# Side-chain swaps in a minibinder against 50S ribosomal protein L22

The target was bacterial 50S ribosomal protein L22.

Target sequence: MDNISYAKLNNLRISPRKVMLVASALRNKSYLSAKRILKFADKKAALPLLKLLESAYVNGKNKGFKESAVYVKEVLVGPGATLKRGRFVSRGGHHKILKRTANITIKLEKKEEGGKNGE

Starting binder sequence: PSLTERIIAFLQSILDRIMQEVDEEDEEEEELEEQGVEYQYTEEELERDARLARIVTFILPLIVYLAENQ

In silico complex, binder last:
Amino acid sequence: MDNISYAKLNNLRISPRKVMLVASALRNKSYLSAKRILKFADKKAALPLLKLLESAYVNGKNKGFKESAVYVKEVLVGPGATLKRGRFVSRGGHHKILKRTANITIKLEKKEEGGKNGE
Amino acid sequence: PSLTERIIAFLQSILDRIMQEVDEEDEEEEELEEQGVEYQYTEEELERDARLARIVTFILPLIVYLAENQ
């Protein structure tokens, strides 16, 4: 359906919990308001989310999405892969470091006007 | 800086502290998982996360509103 546009970002190296806090503030906001909100969010989460939000808008641009009429319909946040990083210590040991990642989907909806006035 | 700018900076500092606390908790959980310790959230911890989400959902739009109405 041409009134929905989305973008996905998988395995972002940021805590899903942190992303979910920011995502809660973006739901049901206009696209422009969501961009402004992200300016004041945590920089680690804000920059990837802003890029993702803009990607979702660009994906909808050819469908007639306009900045003034586009709203954030959904921000879905789930756990991504847990990354395992190894490092060598000087004594030949190996220490694993576990890092969480997040999978994020942003869905935008253009405002659907009642175009039924052409009676 | 104006009074409005000082209020915005204060609200931003609250946001930063919340995000830092989540980072610290994630680091603790990752360390426990590295040791093989199973970690389970208590009801109190889950309720706290919900409260933090409500606070963030209130603060972020408020900052935008203040910035737009300077």
């Amino acid at each position: 359906m041409d009134n929905i546009s989305y973008a996905k970002l998988n395995n972002l190296r940021i805590s899903p919990r942190k992303v979910m806090l920011v995502a809660s503030a973006l739901r049901n906001k206009s696209y422009l308001s969501a961009k402004r909100i992200l300016k004041f969010a945590d920089k680690k989460a804000a920059l990837p989310l802003l890029k993702l939000l803009e990607s979702a808008y660009v994906n909808g641009k050819n469908k007639g999405f306009k900045e003034s009429a586009v709203y954030v319909k959904e921000v879905l946040v789930g756990p991504g892969a847990t990354l395992k990083r190894g490092r060598f210590v000087s004594r030949g040991g190996h220490h694993k470091i576990l890092k969480r990642t997040a999978n994020i989907t942003i869905k935008l909806e253009k405002k659907e006007e009642g175009g039924k006035n052409g009676e | 800086p104006s009074l409005t700018e000082r209020i915005i900076a204060f609200l931003q500092s609250i946001l930063d502290r919340i995000m830092q606390e989540v980072d610290e908790e994630d680091e603790e959980e990752e360390e426990l998982e590295e040791q093989g310790v199973e970690y389970q959230y208590t009801e109190e911890e889950l309720e706290r996360d919900a409260r933090l989400a409500r606070i963030v959902t209130f603060i972020l739009p408020l900052i935008v509103y203040l910035a737009e109405n300077q």

Every structure here was computed, and every statement about binding rests on a predicted score for the interface, not on a measurement.

## I8T, E30I and E33L

The mutant carrying I8T, E30I and E33L, all in the binder's first helix, was predicted to bind more weakly than the starting design, which remained the incumbent. Glu30 had rested against the target's Leu98 and hydrogen-bonded to the backbone of its Arg100, whereas Ile30 found no lasting partner. Glu33 had formed a salt bridge with Arg100, but Leu33 only grazed that residue and Leu98. The binder's Glu29 also stopped packing against Arg100, and position 8 made no steady contact in either form. Removing acidic groups beside an arginine probably accounted for the decline, although the swaps were not tested separately.

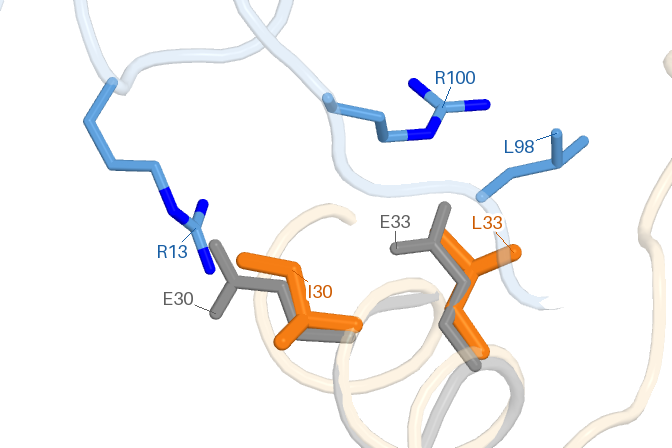
E30I and E33L near the target's Arg13, Leu98 and Arg100, with the old binder laid onto the new pose, old side chains in gray, new ones in orange and target residues in blue. Throughout, dashed lines are the polar contacts of just the one model drawn; only those that persist from model to model count as bonds in the text.

## Q20A, E34A and Q35N

Together, Q20A, E34A and Q35N scored level with the incumbent and were not kept. Positions 20 and 35 of the first helix had no stable target contact before or after. Glu34 had packed against the target's Leu98 and hydrogen-bonded to its backbone, while Ala34 lost that bond and lay against Lys96 and Leu98. The binder's Asp26 and Glu30 gained packing with the target's Ser15 and Arg100, respectively. Either the hydrogen bond mattered little or the new packing offset its loss.

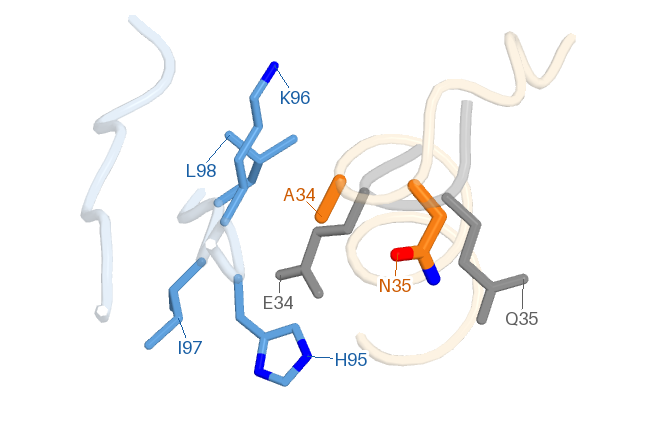
E34A and Q35N with the target's His95, Lys96, Ile97 and Leu98.

## D23S

D23S, in the first helix, was expected to hurt binding, and the incumbent stood. Asp23 had formed a salt bridge with the target's Lys18. Ser23 still reached the lysine, but through a hydrogen bond from a neutral hydroxyl group. A new salt bridge between the binder's Asp16 and the target's Lys43 did not make up the difference, suggesting that Lys18 was better served by a negative charge than by polarity alone.

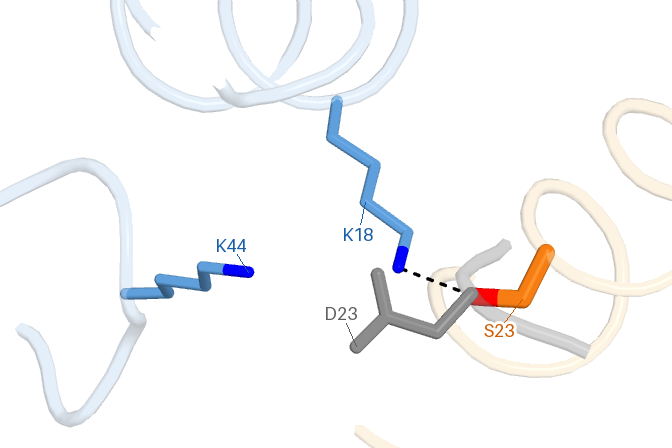
D23S with the target's Lys18 and Lys44.

## E30I, E34M and L60K

Combining E30I, E34M and L60K gave a mutant far inferior by the score, and it was discarded. The complex could not be modelled with confidence, so no new contacts could be assigned. In the incumbent, Glu30 and Glu34 had hydrogen-bonded to the target's backbone at Arg100 and Leu98, and Leu60 in the second helix had sat against the target's Ala25, Ile37, Phe40 and Ala41. A charged lysine would be poorly suited to that nonpolar patch. L60K was therefore a plausible cause, but its effect could not be separated from the loss of the glutamates.

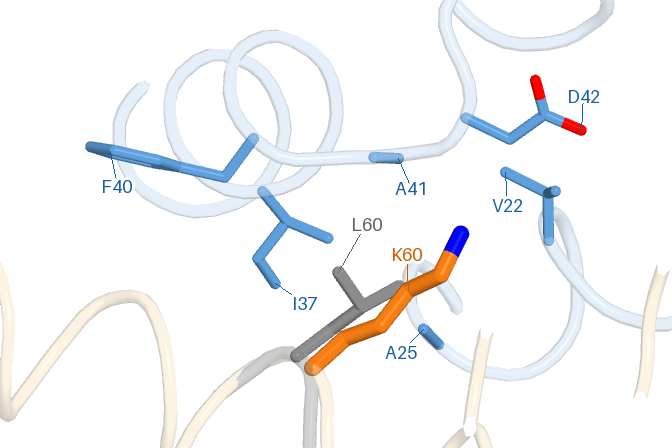
L60K with the target's Val22, Ala25, Ile37, Phe40, Ala41 and Asp42.

## Y41P, P61E and I63T

With Y41P, P61E and I63T, the binder was predicted to bind far more tightly, and this mutant became the incumbent. In the second helix, Pro61 had only brushed the target's Lys29 and Ile37, whereas Glu61 packed against Lys29 and formed a salt bridge with it. The other swaps reduced contact. Pro41, in the loop between the helices, gave up the tyrosine's packing on the target's Arg17, and Thr63 only skimmed the target's Phe40, against which Ile63 had packed.

Elsewhere, the binder's Leu15 and Asp16 engaged the target's Lys43 through packing and a salt bridge, respectively, and Glu68 settled against Phe40. Packing was lost between Glu34 and the target's Leu98, and between Leu60 and the target's Ala25. The new charge pairs may have helped, as may the removal of a proline, which cannot donate a backbone hydrogen bond, from a helix. No mutant isolated any of these swaps, so the gain belonged to the set.

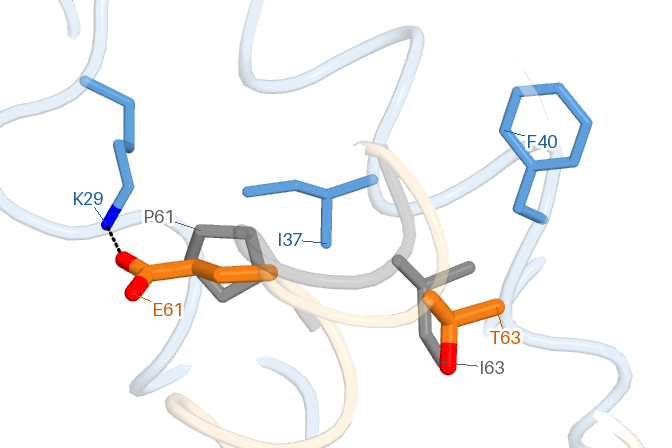
P61E and I63T with the target's Lys29, Ile37 and Phe40.

## L52M

L52M, in the second helix, made no appreciable difference to the score and was not adopted. Leu52 had been at the edge of contact with the target's Leu21, and the longer, more flexible methionine packed against it. The pairing was chemically reasonable but apparently added little.

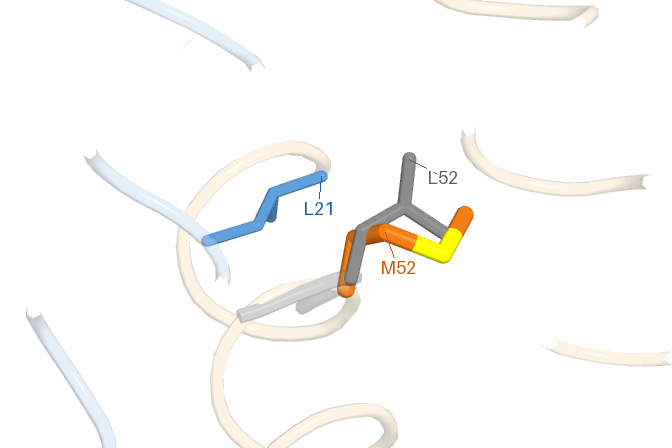
L52M with the target's Leu21.

## E25I

The E25I mutant scored above the incumbent and replaced it. Glu25, in the first helix, had formed a salt bridge with the target's Arg17, and Ile25 packed against the same residue. The gain came despite the loss of packing between the binder's Asp23 and the target's Lys18, and of a salt bridge between the binder's Glu29 and the target's Arg100. Arg17 still had acidic partners in the binder's Asp26, Glu29 and Asp49. Another carboxylate may thus have been worth less than a hydrophobic side chain, which can cover the nonpolar parts of an arginine.

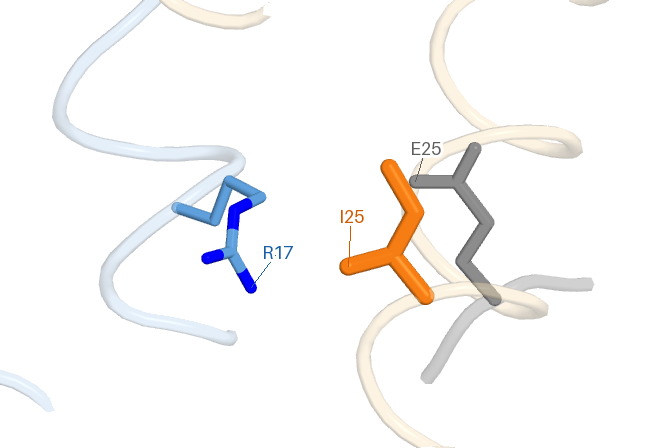
E25I with the target's Arg17.

## M19I, V22E and E29T

The first-helix swaps M19I, V22E and E29T were together expected to hurt binding greatly, and none was carried forward. Met19 had packed against the target's Lys18 and Leu21, while the shorter, branched Ile19 met Asp42 instead. Val22 had packed against the target's Arg17 and Lys18; Glu22 formed a salt bridge with Arg17 and lay against Lys18 and Leu21. Thr29 lost the glutamate's salt bridge with Arg17 and made only a glancing contact with the target's Arg100.

The binder's Leu15 and Asp16 also let go of the target's Lys43. At the target's Phe40, Glu68 lost its packing, Gln12 and Leu60 gained packing, and Gln12 hydrogen-bonded to the backbone. These changes suggested that the binder had shifted. Disturbed nonpolar packing around Lys18 and Leu21 may have outweighed the new salt bridge, though no single swap could be blamed.

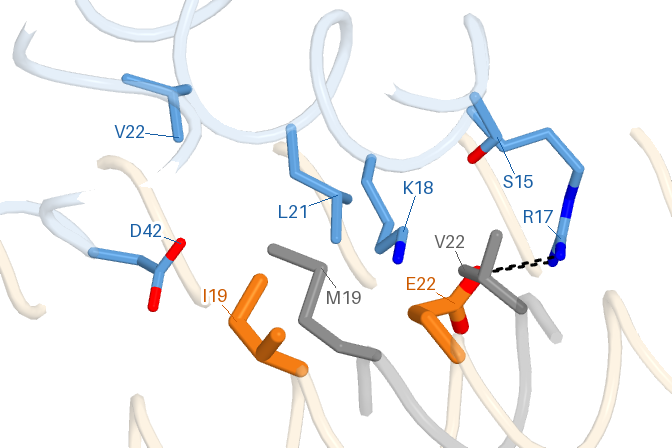
V22E and M19I with the target's Ser15, Arg17, Lys18, Leu21, Val22 and Asp42.

## V64I

V64I, in the second helix, proved inferior by the score and was set aside. Isoleucine packed against the same target residues as valine had, namely Arg36, Ile37 and Phe40, but the binder's Glu68 no longer packed against Phe40. The site may already have been snugly filled, so that even a slightly larger side chain disturbed its neighbours.

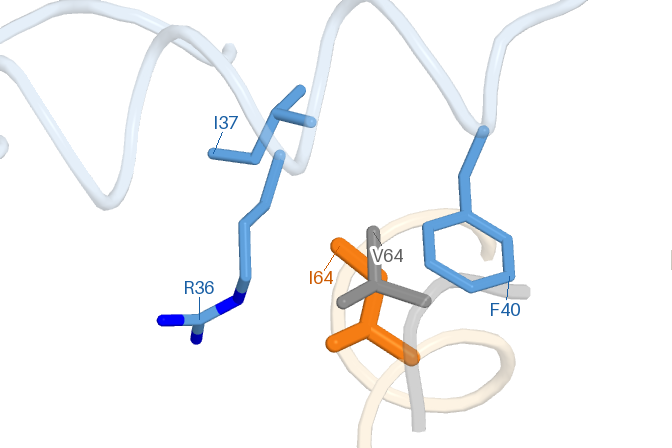
V64I with the target's Arg36, Ile37 and Phe40.

## Q35N

On its own, Q35N left predicted binding essentially unchanged, and the incumbent was retained. Neither amide at this first-helix position held a contact with the target. The binder's Met19 gained packing against the target's Lys43, with no evident benefit.

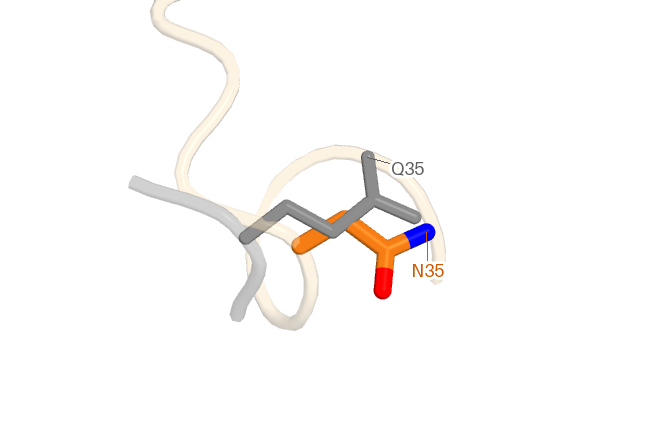
Q35N, with no target residue close enough to be drawn.

## F10Y

F10Y was expected neither to help nor to hurt, and was not kept. This first-helix position had no steady target contact with either ring, so the added hydroxyl group presumably had no partner across the interface.

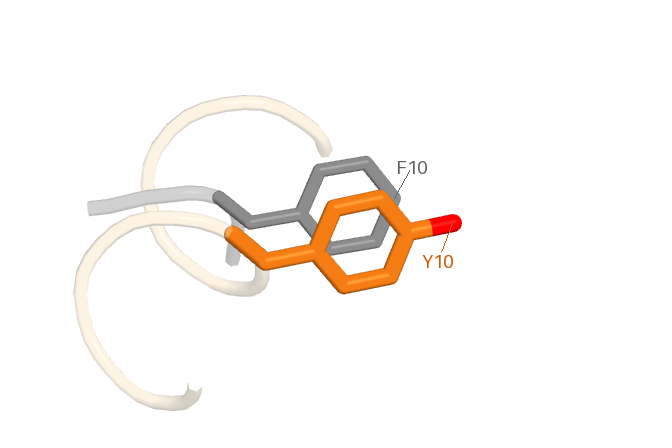
F10Y, with no target residue near enough to be shown.

## T4A

The T4A mutant scored about the same as the incumbent, which stayed in place. Near the start of the first helix, neither threonine nor alanine engaged the target, consistent with a position outside the interface.

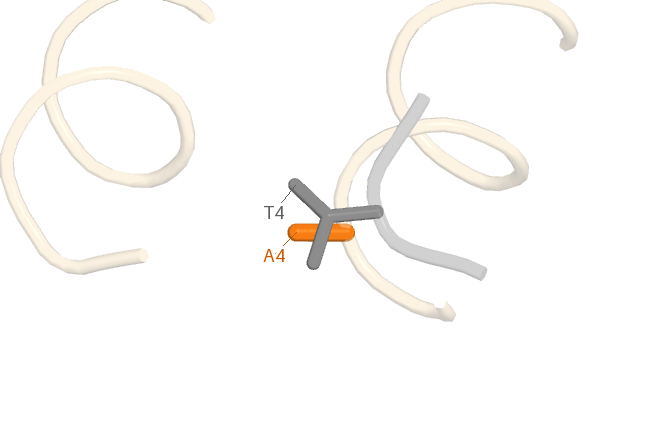
T4A, with no target residue within drawing range.

## L52F

L52F was neutral by the score and was not taken forward. Like methionine before it, phenylalanine turned the marginal contact of Leu52 with the target's Leu21 into packing. Since neither a flexible chain nor an aromatic ring improved the prediction, this position seemed to accept varied hydrophobic residues without rewarding closer contact.

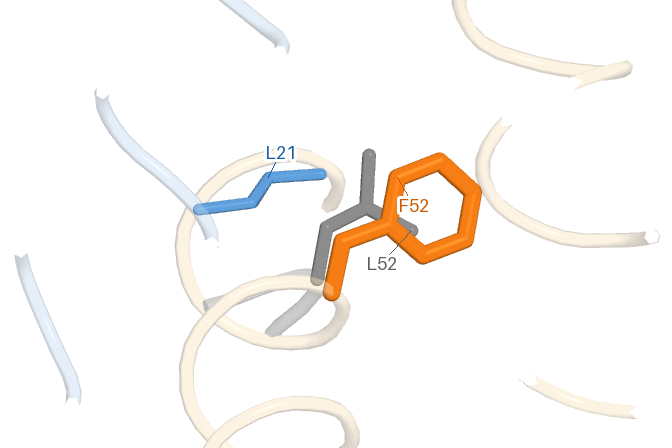
L52F with the target's Leu21.

## D26R

Predicted binding was far weaker with D26R, and the swap was rejected. Asp26, in the first helix, had hydrogen-bonded to the target's Ser15 and formed a salt bridge with its Arg17. Arg26 did neither, and brought a positive charge close to the target's Arg100. The binder's Ile25 also lost its packing on Arg17, and Glu30 lost its salt bridge with Arg100. The binder's Arg48 was no longer near the like-charged Arg17, but any relief was insufficient. Placing a long, positive side chain in this basic region probably both removed an anchor and unsettled the surrounding contacts.

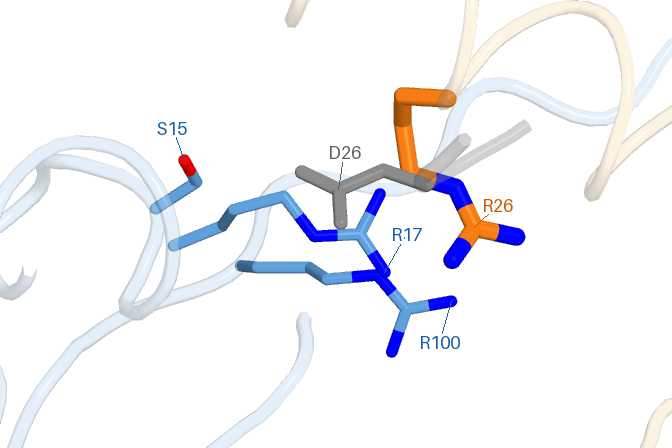
D26R with the target's Ser15, Arg17 and Arg100.

## E34A, T42S and L52M

The combination of E34A, T42S and L52M roughly matched the incumbent's score and did not displace it. Glu34 by then only grazed the target's Lys96 and Leu98, so little was lost when Ala34 made no steady contact. Loop position 42 did not engage the target as threonine or serine, and Met52 again packed against the target's Leu21. The result agreed with the earlier neutral mutants containing E34A or L52M.

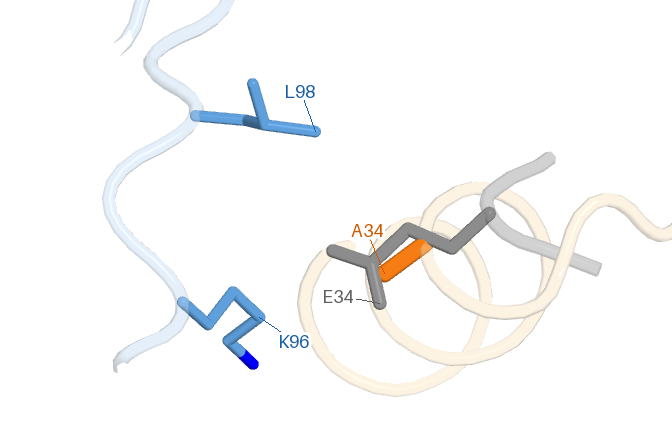
E34A with the target's Lys96 and Leu98.

## D49S

D49S, in the second helix, scored on a par with the incumbent and was not retained. Asp49 had formed a salt bridge with the target's Arg17, whereas Ser49 only lightly touched the target's Leu21. The binder's Arg48 also ceased to lie near Arg17. Relief of that repulsion may have balanced the lost attraction, or the salt bridge may have been redundant with those from the first helix.

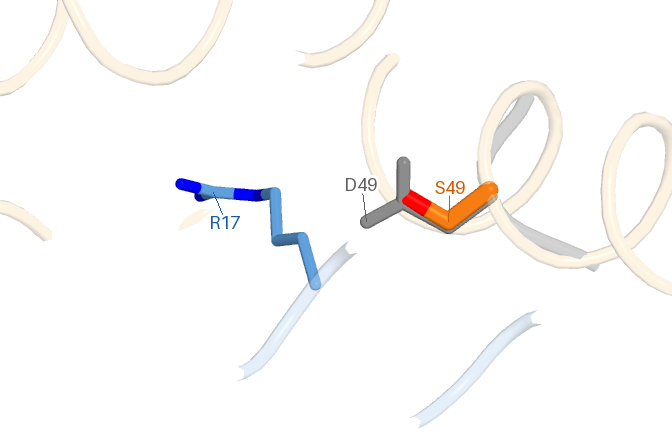
D49S with the target's Arg17.

## The final design

The best design was the last incumbent, which carried E25I, Y41P, P61E and I63T. It was predicted to bind far more tightly than the starting design, and its interface was modelled with confidence.

Final binder sequence: PSLTERIIAFLQSILDRIMQEVDEIDEEEEELEEQGVEYQPTEEELERDARLARIVTFILELTVYLAENQ

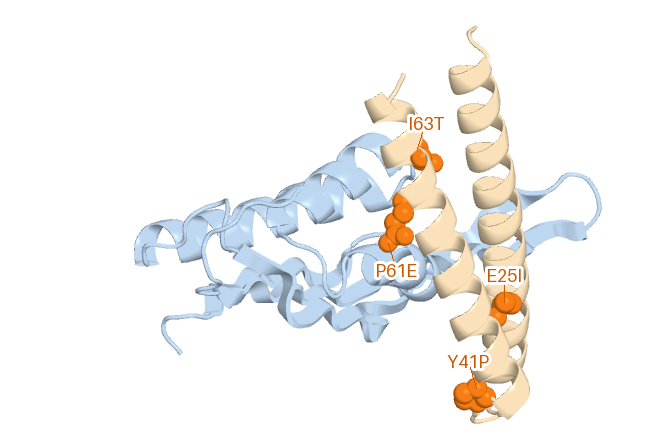
The whole final complex, with the target in pale blue, the binder in pale orange and the side chains that differ from the start as orange spheres.

## What the target wants from a binder

The predictions favored acidic side chains facing the target's basic residues. The clearest cases were the binder's Asp26, against Ser15 and Arg17, and Asp23, against Lys18. Support for Glu30 and Glu33 at the target's Arg100, Glu29 at its Arg17 and Glu61 at its Lys29 came only from combined swaps. Asp16 and Glu68 paired with the target's Lys43 and Arg36 but were never varied. Not every salt bridge was needed: Asp49 was dispensable, and isoleucine was preferred to glutamate at position 25, beside Arg17.

The models also favored well-fitted nonpolar packing. The binder's Met19, Val22 and Val56 covered the target's surface around Lys18 and Leu21, while Leu60, Val64 and Ala67 covered the patch formed by Ile37, Phe40 and Ala41. Binder positions 4, 10, 20, 34, 35, 42 and 52 tolerated the swaps tried but offered no predicted gain.

The predictions argued against a positive charge at binder position 26, a neutral serine at 23 and the extra bulk of isoleucine at 64. Less directly, they argued against stripping acidic residues from around the target's Arg100 and against putting charges at the nonpolar binder positions 22 and 60.